The target is a Staphylococcus transcriptional regulator of the RpiR family, possibly a single domain of it: MVLDHLINENFEQLTENDLHIMSIIHQHIDEMTSMKIHDLSLLTHTSISTIHRLVKKLGFEGYSDFKFLFKNGKS

The starting binder is an antibody Fv, numbered sequentially along each chain: VH: EVQLVESGGGLVQPGRSLTLSCGASGFTFSLGLMHWVRQAPGKGLEWVSGIYGGFSVTGYADSVKGRFIISRDNAKNSLYLHMRSLTAEDTALYYCAKMSIRAEGNAKYFDYWGQGTLVTVSS VL: QSVLTQPPSVSAAPGQKVAISCSGSTSNIGRYAVSWYQQFPGTAPKLLLYDDRPGSSGIPDRFSGSKSGTSATLGITGLQTGDEAVYFCSTYGGGVMSMLFGGGTKLTVL

Predicted starting complex, target first:
Amino acid sequence: MVLDHLINENFEQLTENDLHIMSIIHQHIDEMTSMKIHDLSLLTHTSISTIHRLVKKLGFEGYSDFKFLFKNGKS
Amino acid sequence: EVQLVESGGGLVQPGRSLTLSCGASGFTFSLGLMHWVRQAPGKGLEWVSGIYGGFSVTGYADSVKGRFIISRDNAKNSLYLHMRSLTAEDTALYYCAKMSIRAEGNAKYFDYWGQGTLVTVSS
Amino acid sequence: QSVLTQPPSVSAAPGQKVAISCSGSTSNIGRYAVSWYQQFPGTAPKLLLYDDRPGSSGIPDRFSGSKSGTSATLGITGLQTGDEAVYFCSTYGGGVMSMLFGGGTKLTVL
């Protein structure tokens, strides 16, 4: 699964809060293609800037780039 | 309060299998970073395996890779260690431990431990 | 066997102080915070410190942690007979969830 791979490759720099966000994304993976960053911010109870920072840690240029992973399905 | 209670230890013959369990309470188990750490009699601590409860992300010590499988059941708040092909070198007290991660210092540490369950591998 | 090296034992009289060392490398202690665990005979390890912070509010101020380069030090002042235990250092081992432990240091309070 792509999310497992991202966690494995970046585990050194992920915080407990980052892992919490990743788990919520996993629970809502079927909705991610249409998930706006504001909606994810509300769902995770985290700031938009926190989500941007996580996405950058994972190696993406931004949230839109990150969302592209979910375009054709589940990971 | 976080509580971890291990069970399933016992005397087994070399080459046999055994499954350990850890019942957890006092935190959201499905988000837990859970580990097995063992201690041979009179020896130090050795990390064995870890699992992140939100995913199928697992890690294993080289000494057990391919023989041990860590798993969890979130509905039962339970962590498992399935041990196969046991040898005398696996004789130890097996602890269930919960990891915390902090951004400052990139600190990773075990803030809660169970009391352990003893596995003795002997003819 | 341990990637992290600790002296096997240290001792001092009540009221004195000791330092317990933990030596590693640039790939572990040189990069990551060190945690310390206290283990009394017949009991589970207990988190004492992570980095330079107490593991819980019940940990007395006389326990302190520091590190320099690839070595970490647990300092204990005002030694009490109740401090007799084995002390383990630990740090992140790289990879996914891997953790390293020192071999343990037995503290004797004479």

The site is mostly helical. Heavy-chain F55 lies against target residues including L3, I7, M22 and H26, both antibody chains gather around target F11, and the heavy-chain CDR3 runs past target T15 and E16. Each variant is compared with the baseline, the best design so far. All structures and outcomes here come from a model and have not been checked by experiment.

Are heavy-chain V57Y with light-chain Y32K and G95L neutral for binding? Prediction: no, they are very detrimental. V57 rests on target D4 and I7, Y32 hydrogen-bonds to target E12, and G95 skims target F11. The variant has no reliable placement, so crowding from the larger residues at 57 and 95 is only a guess.

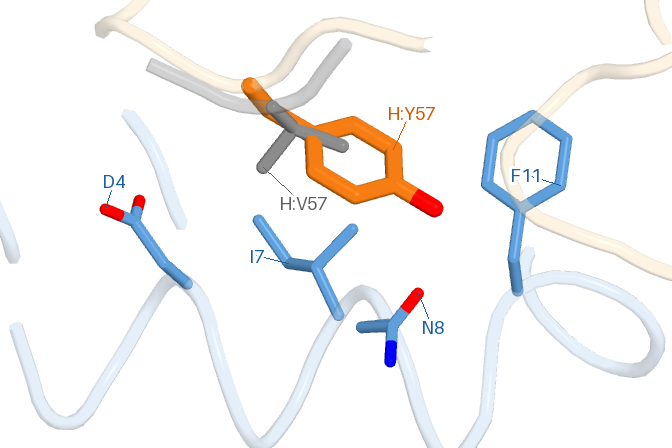
Heavy-chain V57Y by target D4, I7, N8 and F11, with the old side chain gray, the new one orange and target residues blue. Only one of the repeated predictions is pictured each time, with dashes for its possible hydrogen bonds; a bond that most other predictions lack is treated as absent in the text.

Would heavy-chain V57R and M99H with light-chain Y92T strengthen the grip? Prediction: no, they weaken it greatly. The model cannot dock this variant with confidence. Arginine puts a charge near target I7, and threonine removes a ring that covers target F11 and E12; either could be costly.

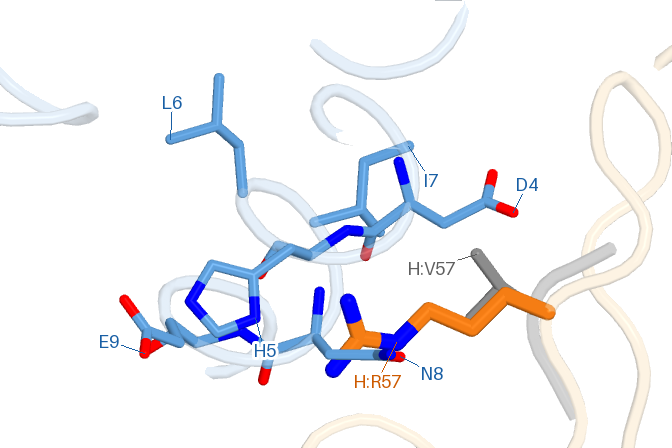
Heavy-chain V57R, overlaid on the baseline pose, by target D4, I7 and N8.

Do heavy-chain S56D with light-chain Y32S and Y92W make a weaker binder? Prediction: yes, weaker. S56 only grazes target D4, while both tyrosines contact target E12. The new pose is uncertain, but disturbing the tyrosine pair is a plausible cause.

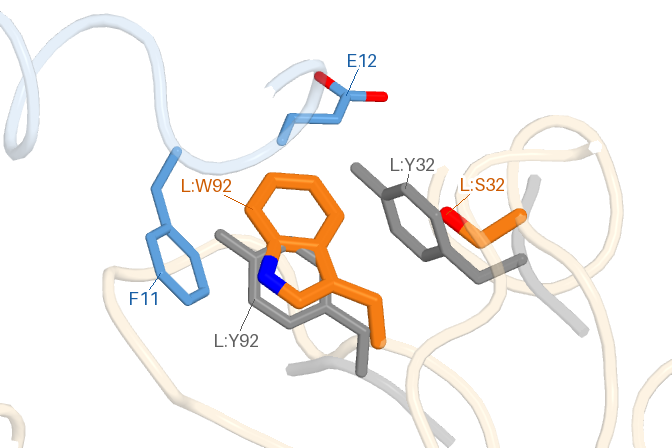
Light-chain Y92W and Y32S by target F11 and E12.

Is heavy-chain N106P a neutral change? Prediction: no, it is beneficial. This CDR3 position trades a hydrogen bond to the backbone of target E12 for packing against target Q13 and T15. Proline restricts the backbone, so it may also hold the loop in a suitable shape. This variant becomes the baseline.

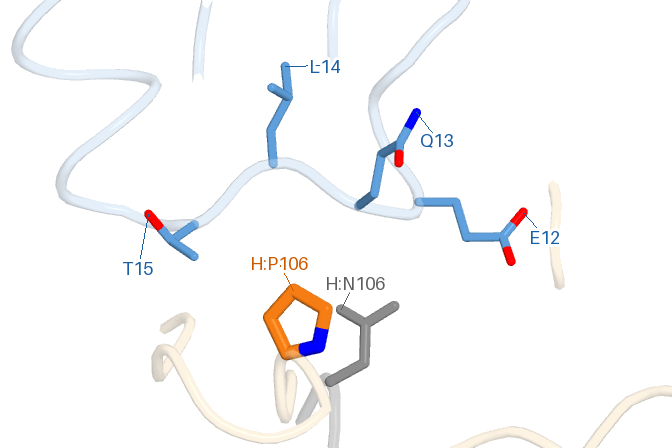
Heavy-chain N106P by target E12, Q13 and T15.

Would heavy-chain F55H and P106L with light-chain Y32T tighten binding? Prediction: no, they loosen it sharply. No dependable pose emerges. The variant puts a more polar ring against target L3, I7 and M22, gives up the new proline and removes a partner of target E12, and these effects cannot be separated.

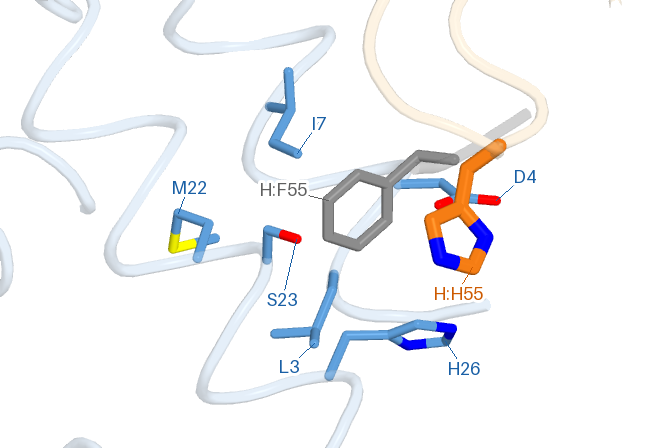
Heavy-chain F55H, overlaid on the baseline pose, by target L3, I7, M22 and H26.

Do heavy-chain E104D and G105S with light-chain M97L weaken binding? Prediction: no, they strengthen it. Leucine covers target F11 as methionine did, while D104 and S105 now brush target T15.

Nearby contacts shift too. Heavy-chain Y52 gains packing on target I7, and heavy-chain S56 and R102 form backbone hydrogen bonds to target D4 and E16, respectively. Heavy-chain L33 leaves target L19, and heavy-chain Y52 and I101 lose hydrogen bonds. The gain may reflect a better overall seating, and all three mutations join the baseline.

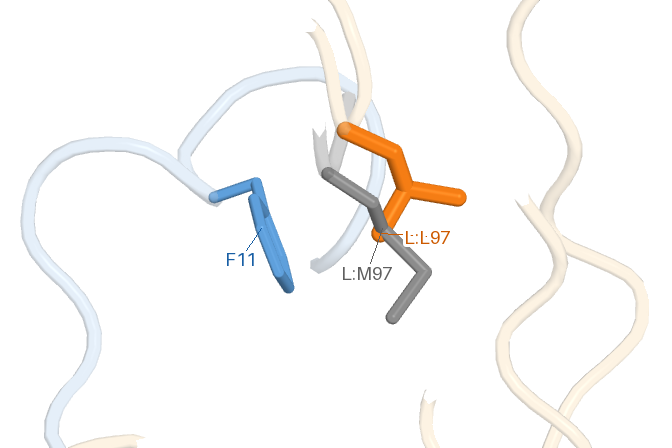
Light-chain M97L by target F11.

Do heavy-chain L33Y, S56T and D104R leave binding unchanged? Prediction: no, it suffers badly. Y33 leaves target F11 for E16 and L19, T56 still hydrogen-bonds to target D4, and R104 stays peripheral. Heavy-chain Y52 loses target I7, so the new hydrogen bond from Y33 to target E16 may not repay the lost hydrophobic packing.

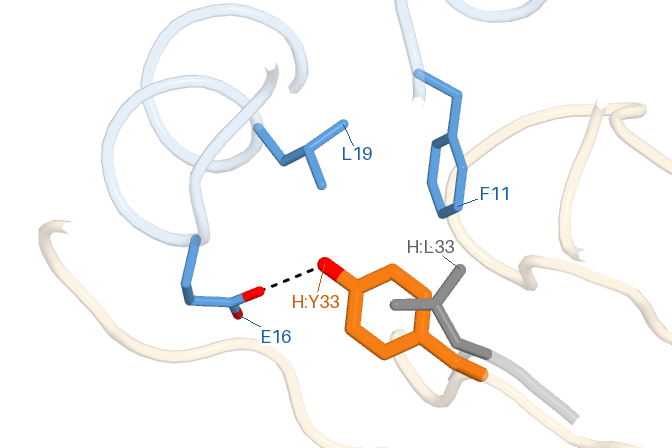
Heavy-chain L33Y by target F11, E16 and L19.

Would heavy-chain Y52K with light-chain R31P and L97F improve the grip? Prediction: no, it becomes far weaker. Lysine replaces a ring lying on target I7 and L19, proline removes a salt bridge to target E12, and phenylalanine adds bulk beside target F11. Without a trustworthy pose, all remain suspects.

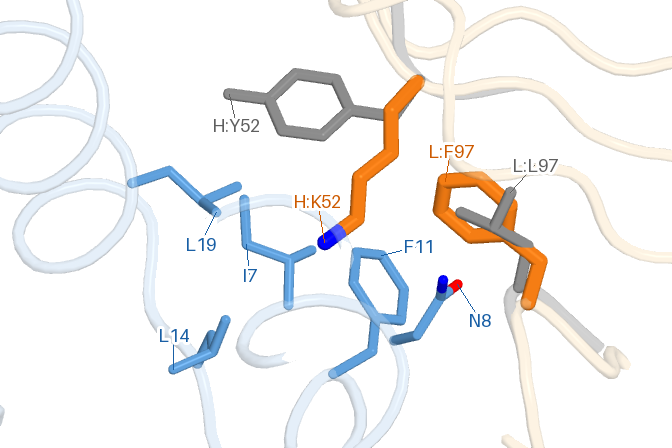
Heavy-chain Y52K and light-chain L97F, overlaid on the baseline pose, by target I7, F11 and L19.

Does heavy-chain F55Y make a weaker binder? Prediction: yes, much weaker. Tyrosine keeps target L3, I7 and H26 and hydrogen-bonds to the backbone of target M22 and S23, but no longer packs on target D4 or M22. The only difference is a hydroxyl, which suggests that this largely hydrophobic patch prefers a nonpolar ring, even when hydrogen bonds are available.

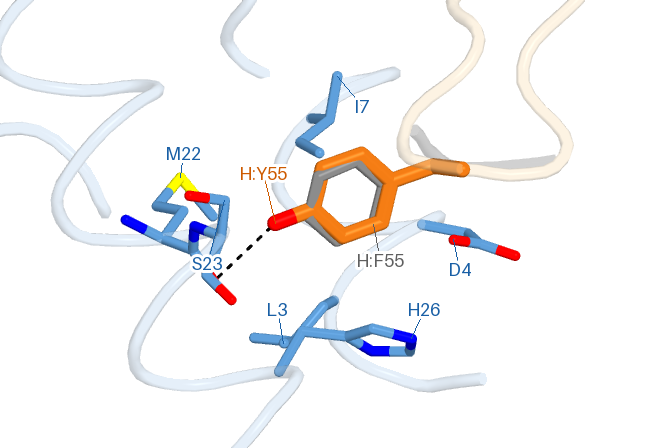
Heavy-chain F55Y by target L3, I7, M22, S23 and H26.

Are heavy-chain Y52G, F55Y and S56T neutral together? Prediction: no, they are strongly detrimental. The variant's placement is unresolved. F55Y is already costly alone, and glycine also strips away the side chain covering target I7 and L19.

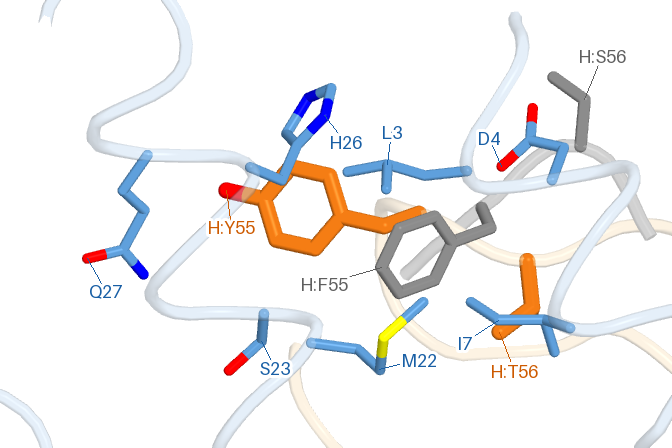
Heavy-chain F55Y and S56T by target D4, I7, M22 and H26.

Would heavy-chain F55T and A103H with light-chain V96Y strengthen binding? Prediction: no, they weaken it substantially. T55 hydrogen-bonds to target D4 and keeps target I7 and H26, but loses target L3 and M22. H103 packs on target N17 where alanine made backbone hydrogen bonds, and Y96 stays on target N8. An underfilled patch at 55 is a likely contributor.

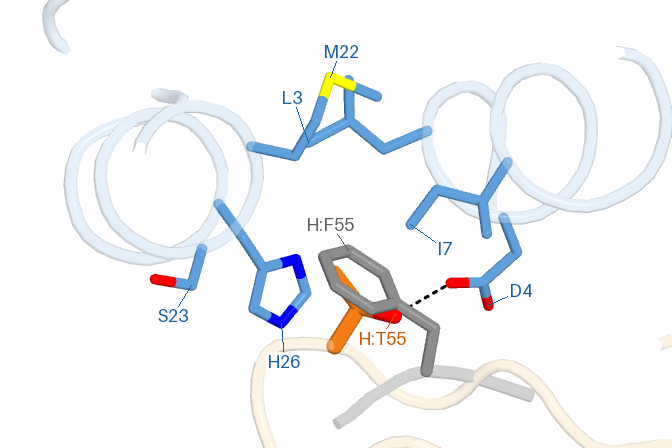
Heavy-chain F55T by target L3, D4, I7, M22 and H26.

Do heavy-chain S56G, M99A and P106D reduce affinity? Prediction: yes, greatly. The model settles on no convincing pose. Alanine shortens a side chain that packs on target F11 in the baseline, and the other two mutations may make their loops more flexible.

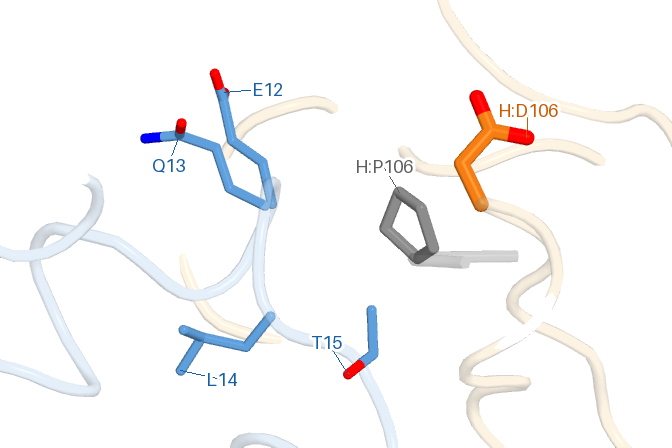
Heavy-chain P106D, overlaid on the baseline pose, by target E12, Q13 and T15.

Are heavy-chain Y52W and D104T with light-chain V96T neutral? Prediction: no, they are very harmful. W52 still lies on target I7 and L19, T104 still skims target T15 and N17, and T96 still meets target N8. These unchanged contacts do not explain the loss.

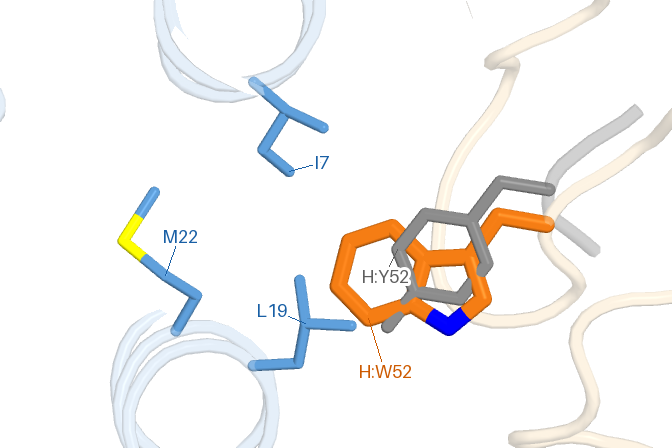
Heavy-chain Y52W by target I7, L19 and M22.

Would heavy-chain D104Y and Y109V with light-chain L97M improve binding? Prediction: no, it worsens markedly. M97 still covers target F11, and neither Y104 nor V109 holds a lasting target contact. Several contacts of the starting design return, while heavy-chain R102 and A103 lose backbone hydrogen bonds to target T15, E16 and N17. That CDR3 pairing may be what is missed.

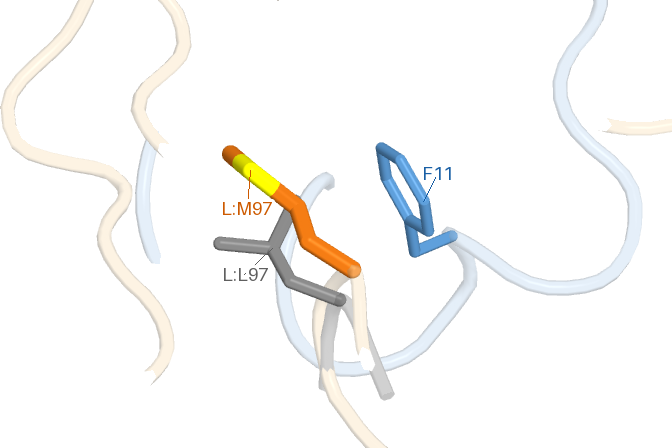
Light-chain L97M by target F11.

Do heavy-chain T28D, G54E and P106N make a weaker binder? Prediction: yes, far weaker. D28 stays clear of the target, E54 hydrogen-bonds to target S23 and Q27, and N106 regains the backbone of target E12. However, heavy-chain I101 comes off target F11 and T15, and heavy-chain Y52 off target I7. Added hydrogen bonds again seem a poor trade for packing.

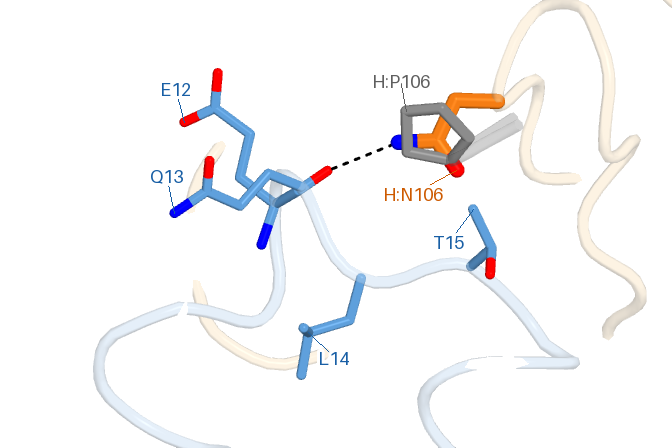
Heavy-chain P106N by target E12, Q13 and T15.

Are heavy-chain I101L and A103V with light-chain Y32H neutral for binding? Prediction: yes, about neutral. L101 shifts from target F11 toward E16 and L19, and V103 keeps backbone bonds to target T15 and N17. H32 packs on target E12 without the hydrogen bond, while heavy-chain K108 gains one to the backbone of target L14. Gains and losses may cancel, and the baseline stays.

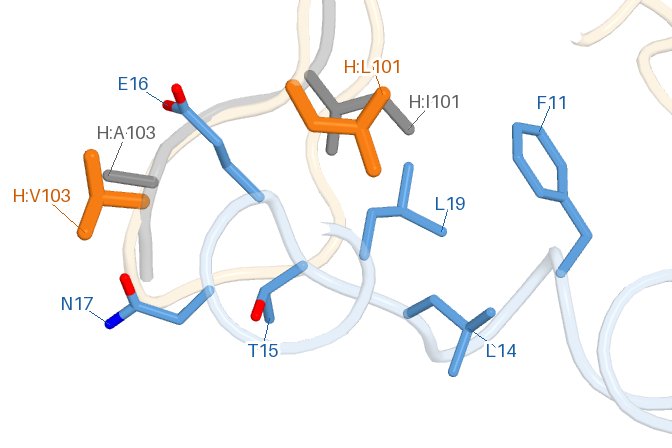
Heavy-chain I101L and A103V by target F11, T15, E16, N17 and L19.

Would heavy-chain R102P strengthen the grip? Prediction: no, binding stays roughly where it was. Arginine forms a salt bridge with target E16 in the starting design, but in the baseline it holds E16 through the backbone alone. Proline keeps that bond, presumably through its carbonyl. The baseline is unchanged.

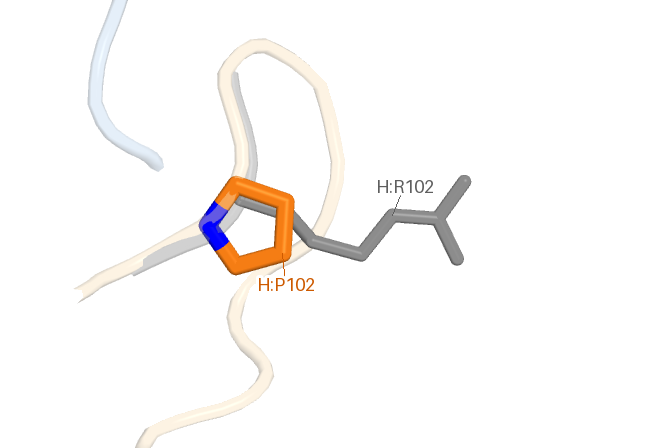
Heavy-chain R102P, with no target residue near enough to be drawn.

Do heavy-chain G32A, S56D and R102P weaken binding? Prediction: no, they strengthen it. A32 stays off the target, P102 keeps its bond to target E16, and D56 keeps the backbone bond to target D4 despite the like charges. Heavy-chain K108 gains packing on target E12. Since R102P is about neutral alone, the gain probably involves the other mutations, perhaps through loop shape, though the contacts explain little. All three are kept.

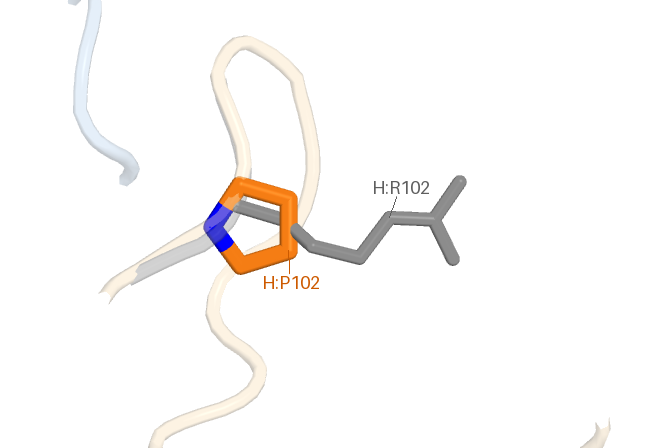
Heavy-chain R102P in this combination, with no target residue close enough to show.

This variant is the best overall, with a confidently modelled interface and far better predicted binding than the start. It carries heavy-chain G32A, S56D, R102P, E104D, G105S and N106P, plus light-chain M97L.

Its sequence is: VH: EVQLVESGGGLVQPGRSLTLSCGASGFTFSLALMHWVRQAPGKGLEWVSGIYGGFDVTGYADSVKGRFIISRDNAKNSLYLHMRSLTAEDTALYYCAKMSIPADSPAKYFDYWGQGTLVTVSS VL: QSVLTQPPSVSAAPGQKVAISCSGSTSNIGRYAVSWYQQFPGTAPKLLLYDDRPGSSGIPDRFSGSKSGTSATLGITGLQTGDEAVYFCSTYGGGVLSMLFGGGTKLTVL

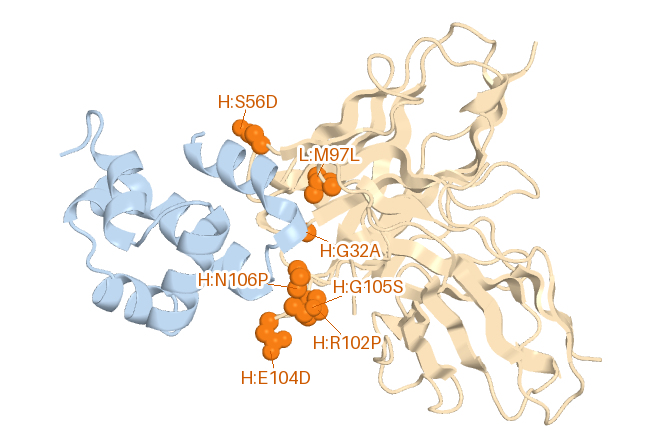
The final complex, with the target pale blue, the binder pale orange and side chains that differ from the start as orange spheres.

The predictions favor a binder that covers the target's hydrophobic patches closely. The clearest preference is phenylalanine at heavy-chain 55, against target L3, I7, M22 and H26. The best design also keeps heavy-chain Y52 on target I7 and L19, and the small V57 beside it. It surrounds target F11 with aliphatic side chains at heavy-chain 33, 99 and 101 and light-chain 97, along with light-chain Y92. Target E12 meets positive charge and a tyrosine hydroxyl from light-chain R31 and Y32. Support for these other choices comes only from contacts and combined mutations.

Along target Q13 to N17, the predictions favor proline at heavy-chain 106 and backbone hydrogen bonds from heavy-chain 102 and 103, where side-chain identity seems to matter less. They disfavor polar replacements at heavy-chain 55, combinations that strip the rings around target E12, and hydrogen bonds gained at the expense of packing on target I7, F11 or M22.